The target was a Streptococcus NAD(P)-binding domain-containing protein: MKIKRLIFISSVGSLNEVTQPFSRIALAAFKKLNPGYIEMHQRLVKVIESSDFDYTIIRPGSLINADKIAYSITHRDEPFKGLFVSRKSVADFVVNIIKSPNSYIQENIGLAE

The starting design was an 89-residue minibinder: DEEEEEEEEEKEKMKEILELASKAGTSMPFNPEKEDEEEMIERLEKALDKHADNYKKYLKKDDDDDEEDIEELYEKFFENFFKPLIILV

The site centred on a target strand, which paired with binder residues 85 to 89. Binder helices covered hydrophobic patches on either side, around target Val47 and Val95, while an aromatic stretch lay against target Phe22, Phe30 and Tyr37.

All structures and binding outcomes described here came from a predictive model, not from experiment. Each design introduced mutations into the incumbent, the best binder so far. Residues belong to the binder unless identified as the target's.

## Design 1

The mutations were Met40→Arg, Asp49→Tyr and Asn80→His. Met40 had rested on target Val95 and Ile98, Asp49 had formed a salt bridge with target Arg87, and Asn80 had grazed target Ser62 and Leu63. Predicted binding was reduced, and the model found no reliable arrangement. Placing arginine's charge on a hydrophobic patch may have contributed.

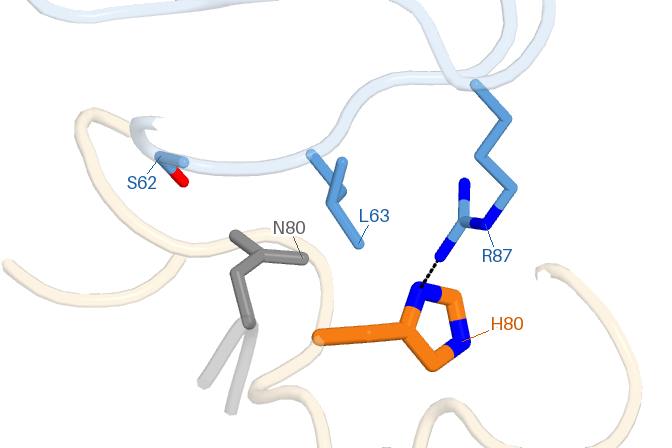
Asn80→His near target Ser62, Leu63 and Arg87, with the old side chain gray, the new one orange and target residues blue. Dashes in these pictures mark polar contacts in a single prediction; the text goes by what most predictions agree on, which may be fewer bonds.

## Design 2

Glu37→Leu replaced the salt-bridge partner of target Lys99, Pro84→Phe a ring seated against target Phe8, His41 and Leu44, and Leu88→Ile a contact with target Ile3 and Leu6. This was a poorer predicted binder. Its contacts were uncertain, but the lost charge pair or crowding at position 84 could have been responsible.

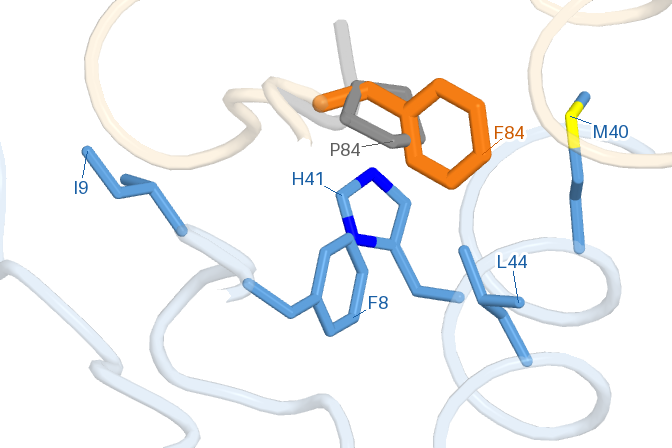
Pro84→Phe beside target Phe8, His41 and Leu44.

## Design 3

Leu20→His, Leu44→Asp and Phe82→Leu came together. Leu20 had touched target Leu44, and the binder's own Leu44 had covered target Ala91 and Val94. Phe82 had met target Leu63. Predicted affinity was far lower, with no dependable placement. Burying a carboxylate at position 44 was a plausible cause.

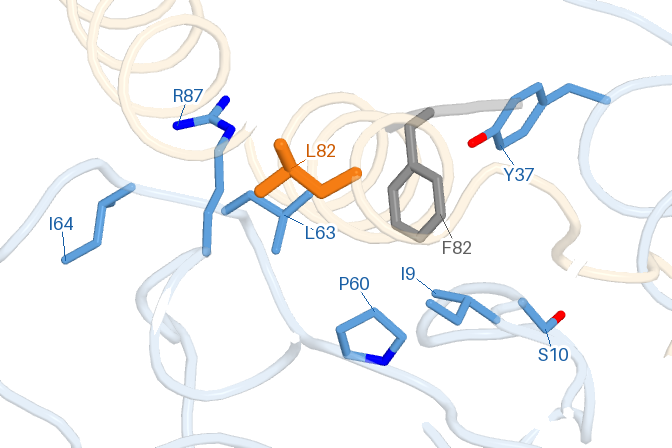
Phe82→Leu, overlaid on the incumbent's pose, near target Tyr37, Pro60 and Leu63.

## Design 4

This design combined Leu48→Gly, Leu73→Met and Phe82→Met. Leu48 had nestled among target Ile9, Leu63, Arg87 and Val90, Leu73 against target Phe22 and Ala26, and Phe82 against target Leu63. It was less likely to bind, by the model, which could not place it securely. Glycine probably left a cavity and weakened the helix.

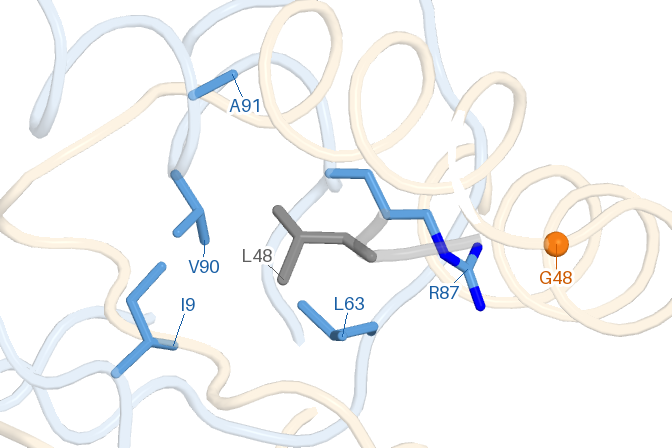
Leu48→Gly, overlaid on the incumbent's pose, among target Ile9, Leu63, Arg87 and Val90.

## Design 5

Leu44→Arg altered the contact with target Ala91 and Val94, Asp49→Thr the bridge to target Arg87, and Phe77→Tyr the ring on target Ser23 and Ala26. Predicted binding was sharply reduced, leaving no trustworthy contacts. Either charge at position 44 had now accompanied a large loss, suggesting a need for a nonpolar side chain.

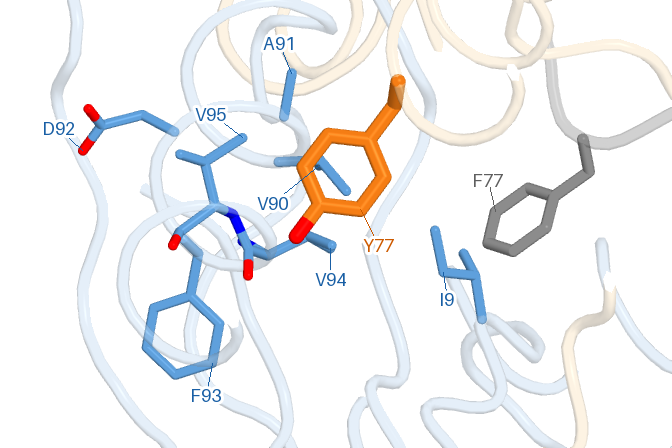
Phe77→Tyr, overlaid on the incumbent's pose, with target Ile9 and Val90 through Val95.

## Design 6

The mutations were Tyr55→Arg, Phe81→Glu and Pro84→Ser. Tyr55 had lacked a steady partner, Phe81 had touched target Val12, Phe30, Tyr37 and Ile38, and Pro84 had met target Phe8, His41 and Leu44. Predicted binding was essentially unchanged, and the incumbent stayed. Arg55 and Glu81 made no lasting contact, while Ser84 hydrogen-bonded to target His41. Either Phe81's packing was dispensable or other changes offset its loss.

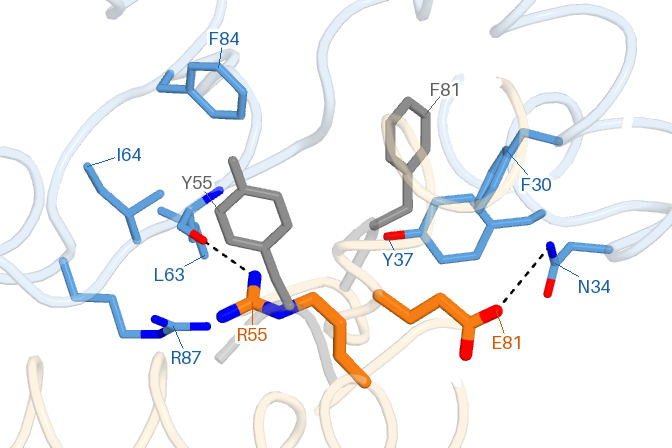
Phe81→Glu and Tyr55→Arg with target Phe30, Asn34, Tyr37 and Leu63.

## Design 7

Ile17→Met, Asp53→Tyr and Val89→Gln followed. Ile17 had sat among target Leu6, Val47, Ile48 and Phe53, and Asp53 had brushed target Arg87. Val89 had ended the paired strand against target Arg5 and Ile98. The design was predicted to bind worse, in no settled orientation. Losing two branched hydrophobic side chains may have loosened the fit.

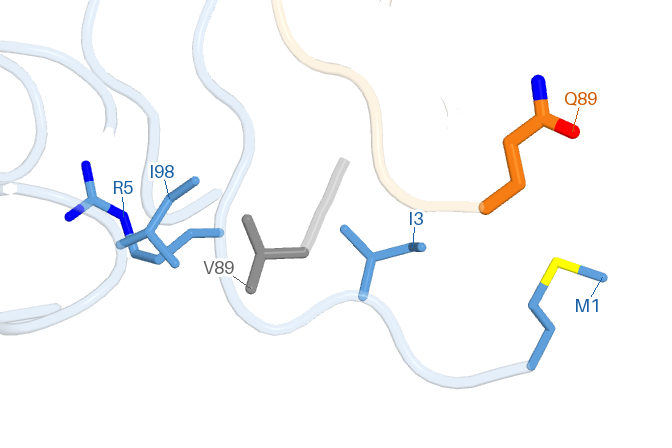
Val89→Gln, overlaid on the incumbent's pose, near target Ile3, Arg5 and Ile98.

## Design 8

Ile17→Phe, Phe30→Leu and Leu48→Ala resized side chains that had rested, respectively, on the target's Val47 patch, its Ile98, and its pocket around Ile9 and Val90. The result was a much poorer predicted binder with unresolved contacts. Overfilling one site while underfilling another was a possible explanation.

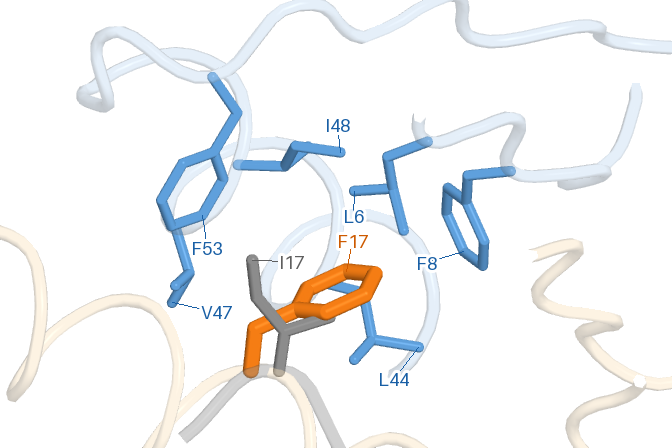
Ile17→Phe among target Leu6, Val47, Ile48 and Phe53.

## Design 9

Phe30→Gln changed a contact with target Ile98, Ala52→Ser one with target Leu63, and Tyr74→Arg one with target Phe30 and Leu33. Predicted affinity was lower, and no convincing complex emerged. All three mutations brought greater polarity to nonpolar surfaces, which likely cost hydrophobic packing.

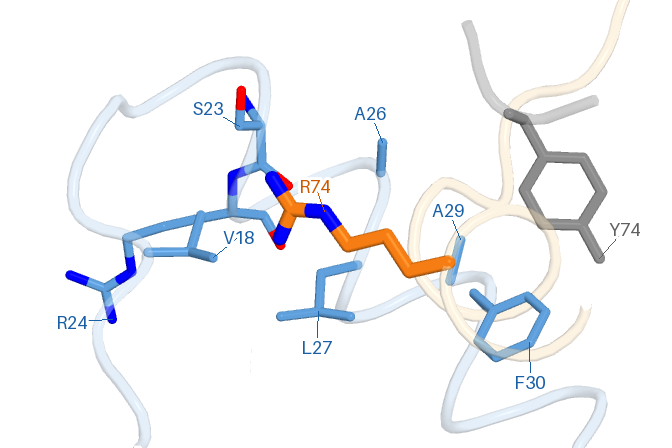
Tyr74→Arg, overlaid on the incumbent's pose, near target Ala26, Ala29 and Phe30.

## Design 10

Glu16→Asp and Glu37→Asp shortened acids that had reached target Val47 and Lys99, respectively, while Phe78→Trp enlarged a ring on target Phe30 and Asn34. By the model, binding was less likely and the geometry uncertain. Aspartate may have fallen short of its partners, or tryptophan may have been too bulky.

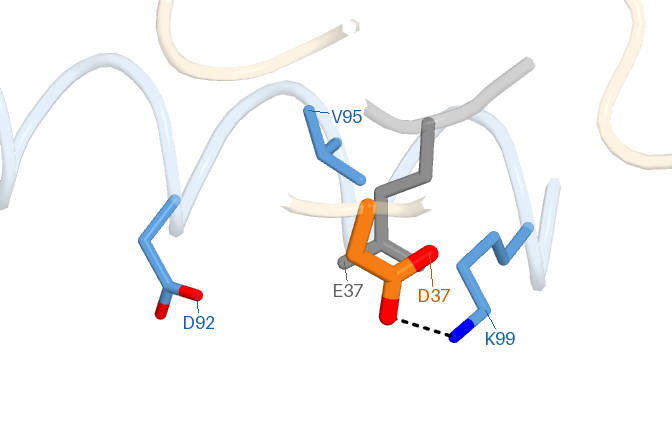
Glu37→Asp near target Asp92, Val95 and Lys99.

## Design 11

The mutations were Ile41→Arg, Asp49→Glu and Asn80→Phe. Ile41 had touched target Val95, Asp49 had paired with target Arg87, and Asn80 had skimmed target Ser62 and Leu63. Predicted binding was improved, and this design became the incumbent.

Arg41 kept the contact with target Val95 and added a salt bridge to target Asp92, a role suited to its long aliphatic stem and charged tip. Phe80 lay against target Val12, Gly61 and Ser62. Glu49 touched target Arg87 without the former bridge, while Glu45 gained one to target Lys88. Both charge pairing and added packing may have helped.

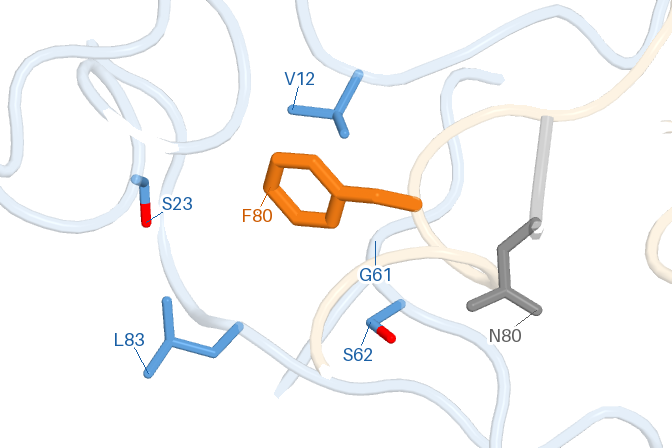
Asn80→Phe, with the old binder overlaid on the new pose, near target Val12, Gly61 and Ser62.

## Design 12

Glu10→Val changed a contact with target Phe53, Arg41→Tyr the bridge to target Asp92, and Lys60→Thr a position without a steady partner. The design was predicted to bind worse. Val10 still met target Phe53, and Tyr41 covered target Ala91 and Val95 while hydrogen-bonding to target Asp92. A neutral hydrogen bond was perhaps a poor substitute for the charge pair.

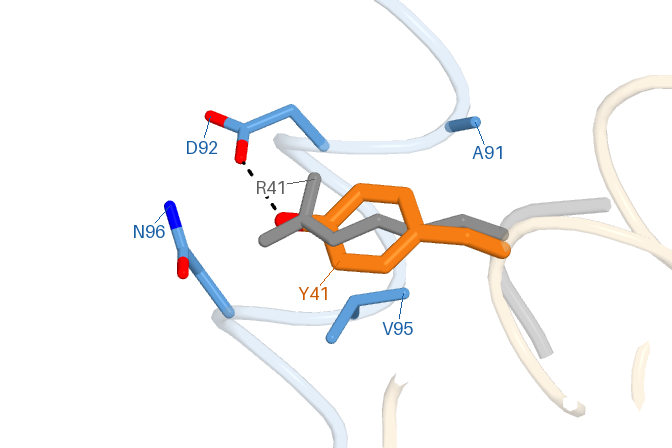
Arg41→Tyr beside target Ala91, Asp92 and Val95.

## Design 13

Tyr55→Val, Tyr74→Leu and Phe81→Leu removed three rings that had all touched target Phe30 in the incumbent. Predicted affinity was about the same, so none was carried forward. Val55 lost steady contact, Leu74 moved to target Ala26, and Leu81 made only glancing contacts. Phe78 gained target Leu27, but the contacts did not fully explain this tolerance.

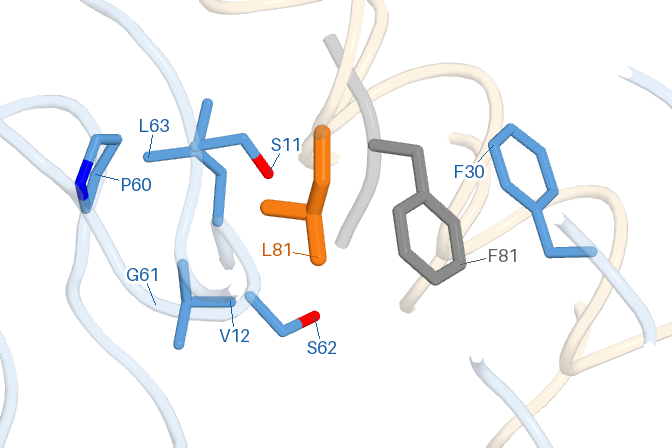
Phe81→Leu near target Ser11, Val12 and Phe30.

## Design 14

This design combined Glu68→Lys, Tyr74→Leu and Phe82→Pro. Glu68 had made no lasting contact, Tyr74 had covered target Phe30 and Leu33, and Phe82 had met target Pro60 and Leu63. It was a better predicted binder and replaced the incumbent.

Pro82 preserved that packing and the backbone hydrogen bonds to target Tyr37 and His41, and also reached target Ile9. Leu74 settled on target Ala26, Ala29 and Phe30, Lys68 stayed free, and Tyr58 gained target Leu33 and Asn34. Proline may have fixed a useful backbone shape, which leucine and methionine could not, though its effect was never isolated.

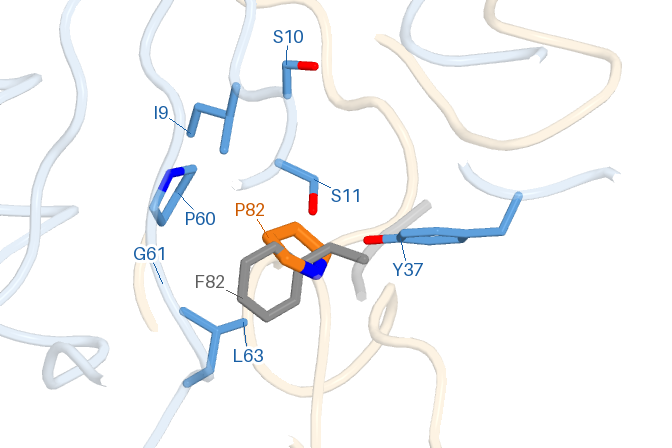
Phe82→Pro among target Ile9, Tyr37, Pro60 and Leu63.

## Design 15

Phe77→Tyr, Glu79→Asp and Phe81→Tyr came next. Phe77 and Glu79 had made backbone hydrogen bonds to target Ser62, with Phe77 also touching target Leu83. Phe81 had met target Val12, Phe30 and Tyr37. Predicted binding was reduced. Tyr77 disengaged and Tyr81 kept only target Phe30, although Asp79 bonded to target Asn65 and Arg87. Lost packing apparently outweighed the polar gains. Since position 81 had tolerated larger changes, suspicion fell on Tyr77.

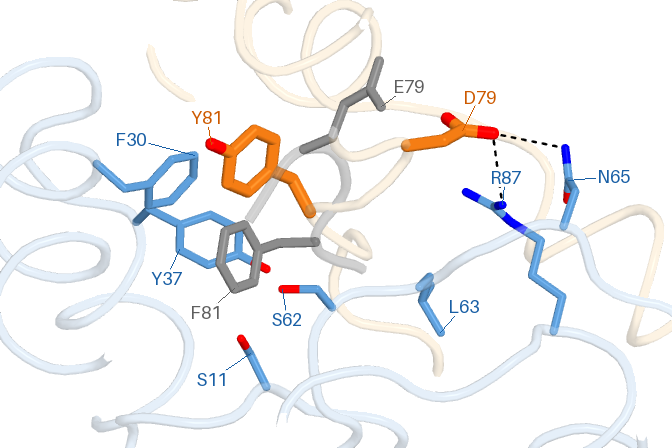
Phe81→Tyr and Glu79→Asp with target Phe30, Ser62, Asn65 and Arg87.

## Design 16

The mutations were Glu7→Asp, Asp53→Val and Leu85→Ile. Glu7 had lacked a steady partner, Asp53 had hydrogen-bonded to target Asn34, and Leu85 had paired with target Ile9. Predicted affinity was higher, and all three were kept. Asp7 and Ile85 behaved like their predecessors, whereas Val53 lay against target Phe30 and Tyr37. This compact hydrophobic contact was the most visible gain, although the branched side chains may also have stabilized their strands.

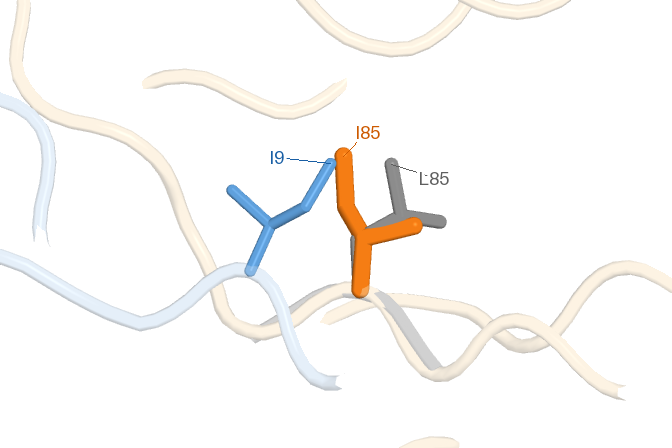
Leu85→Ile beside target Ile9.

## The resulting binder

Design 16 was the best overall, accumulated the mutations of designs 11, 14 and 16, and was predicted to bind far better than the start: DEEEEEDEEEKEKMKEILELASKAGTSMPFNPEKEDEEEMRERLEKALEKHAVNYKKYLKKDDDDDEKDIEELLEKFFEFFPKPIIILV

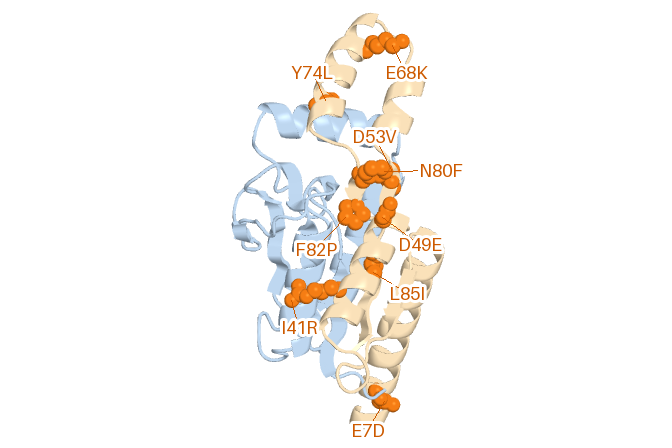
The final complex, with the target pale blue, the binder pale orange and side chains differing from the start as orange spheres.

Because mutations came in groups, preferences at single positions remained inferences. The predictions favored a strand at 85 to 89 paired with the target's backbone, flanked by fitted hydrophobic side chains such as Ile17, Phe30, Met40, Leu44 and Leu48. At the rim, they favored Glu37, Arg41 and Glu45 opposite target Lys99, Asp92 and Lys88. Valine suited position 53, leucine 74, phenylalanine 77 and 80, and proline 82, while rings at 55 and 81 appeared replaceable.

The predictions argued most strongly against charge at position 44, and also against shrinking Leu48, replacing Ile17, removing the positive charge at 41, placing tyrosine at 77, or making positions 30, 40 and 89 polar.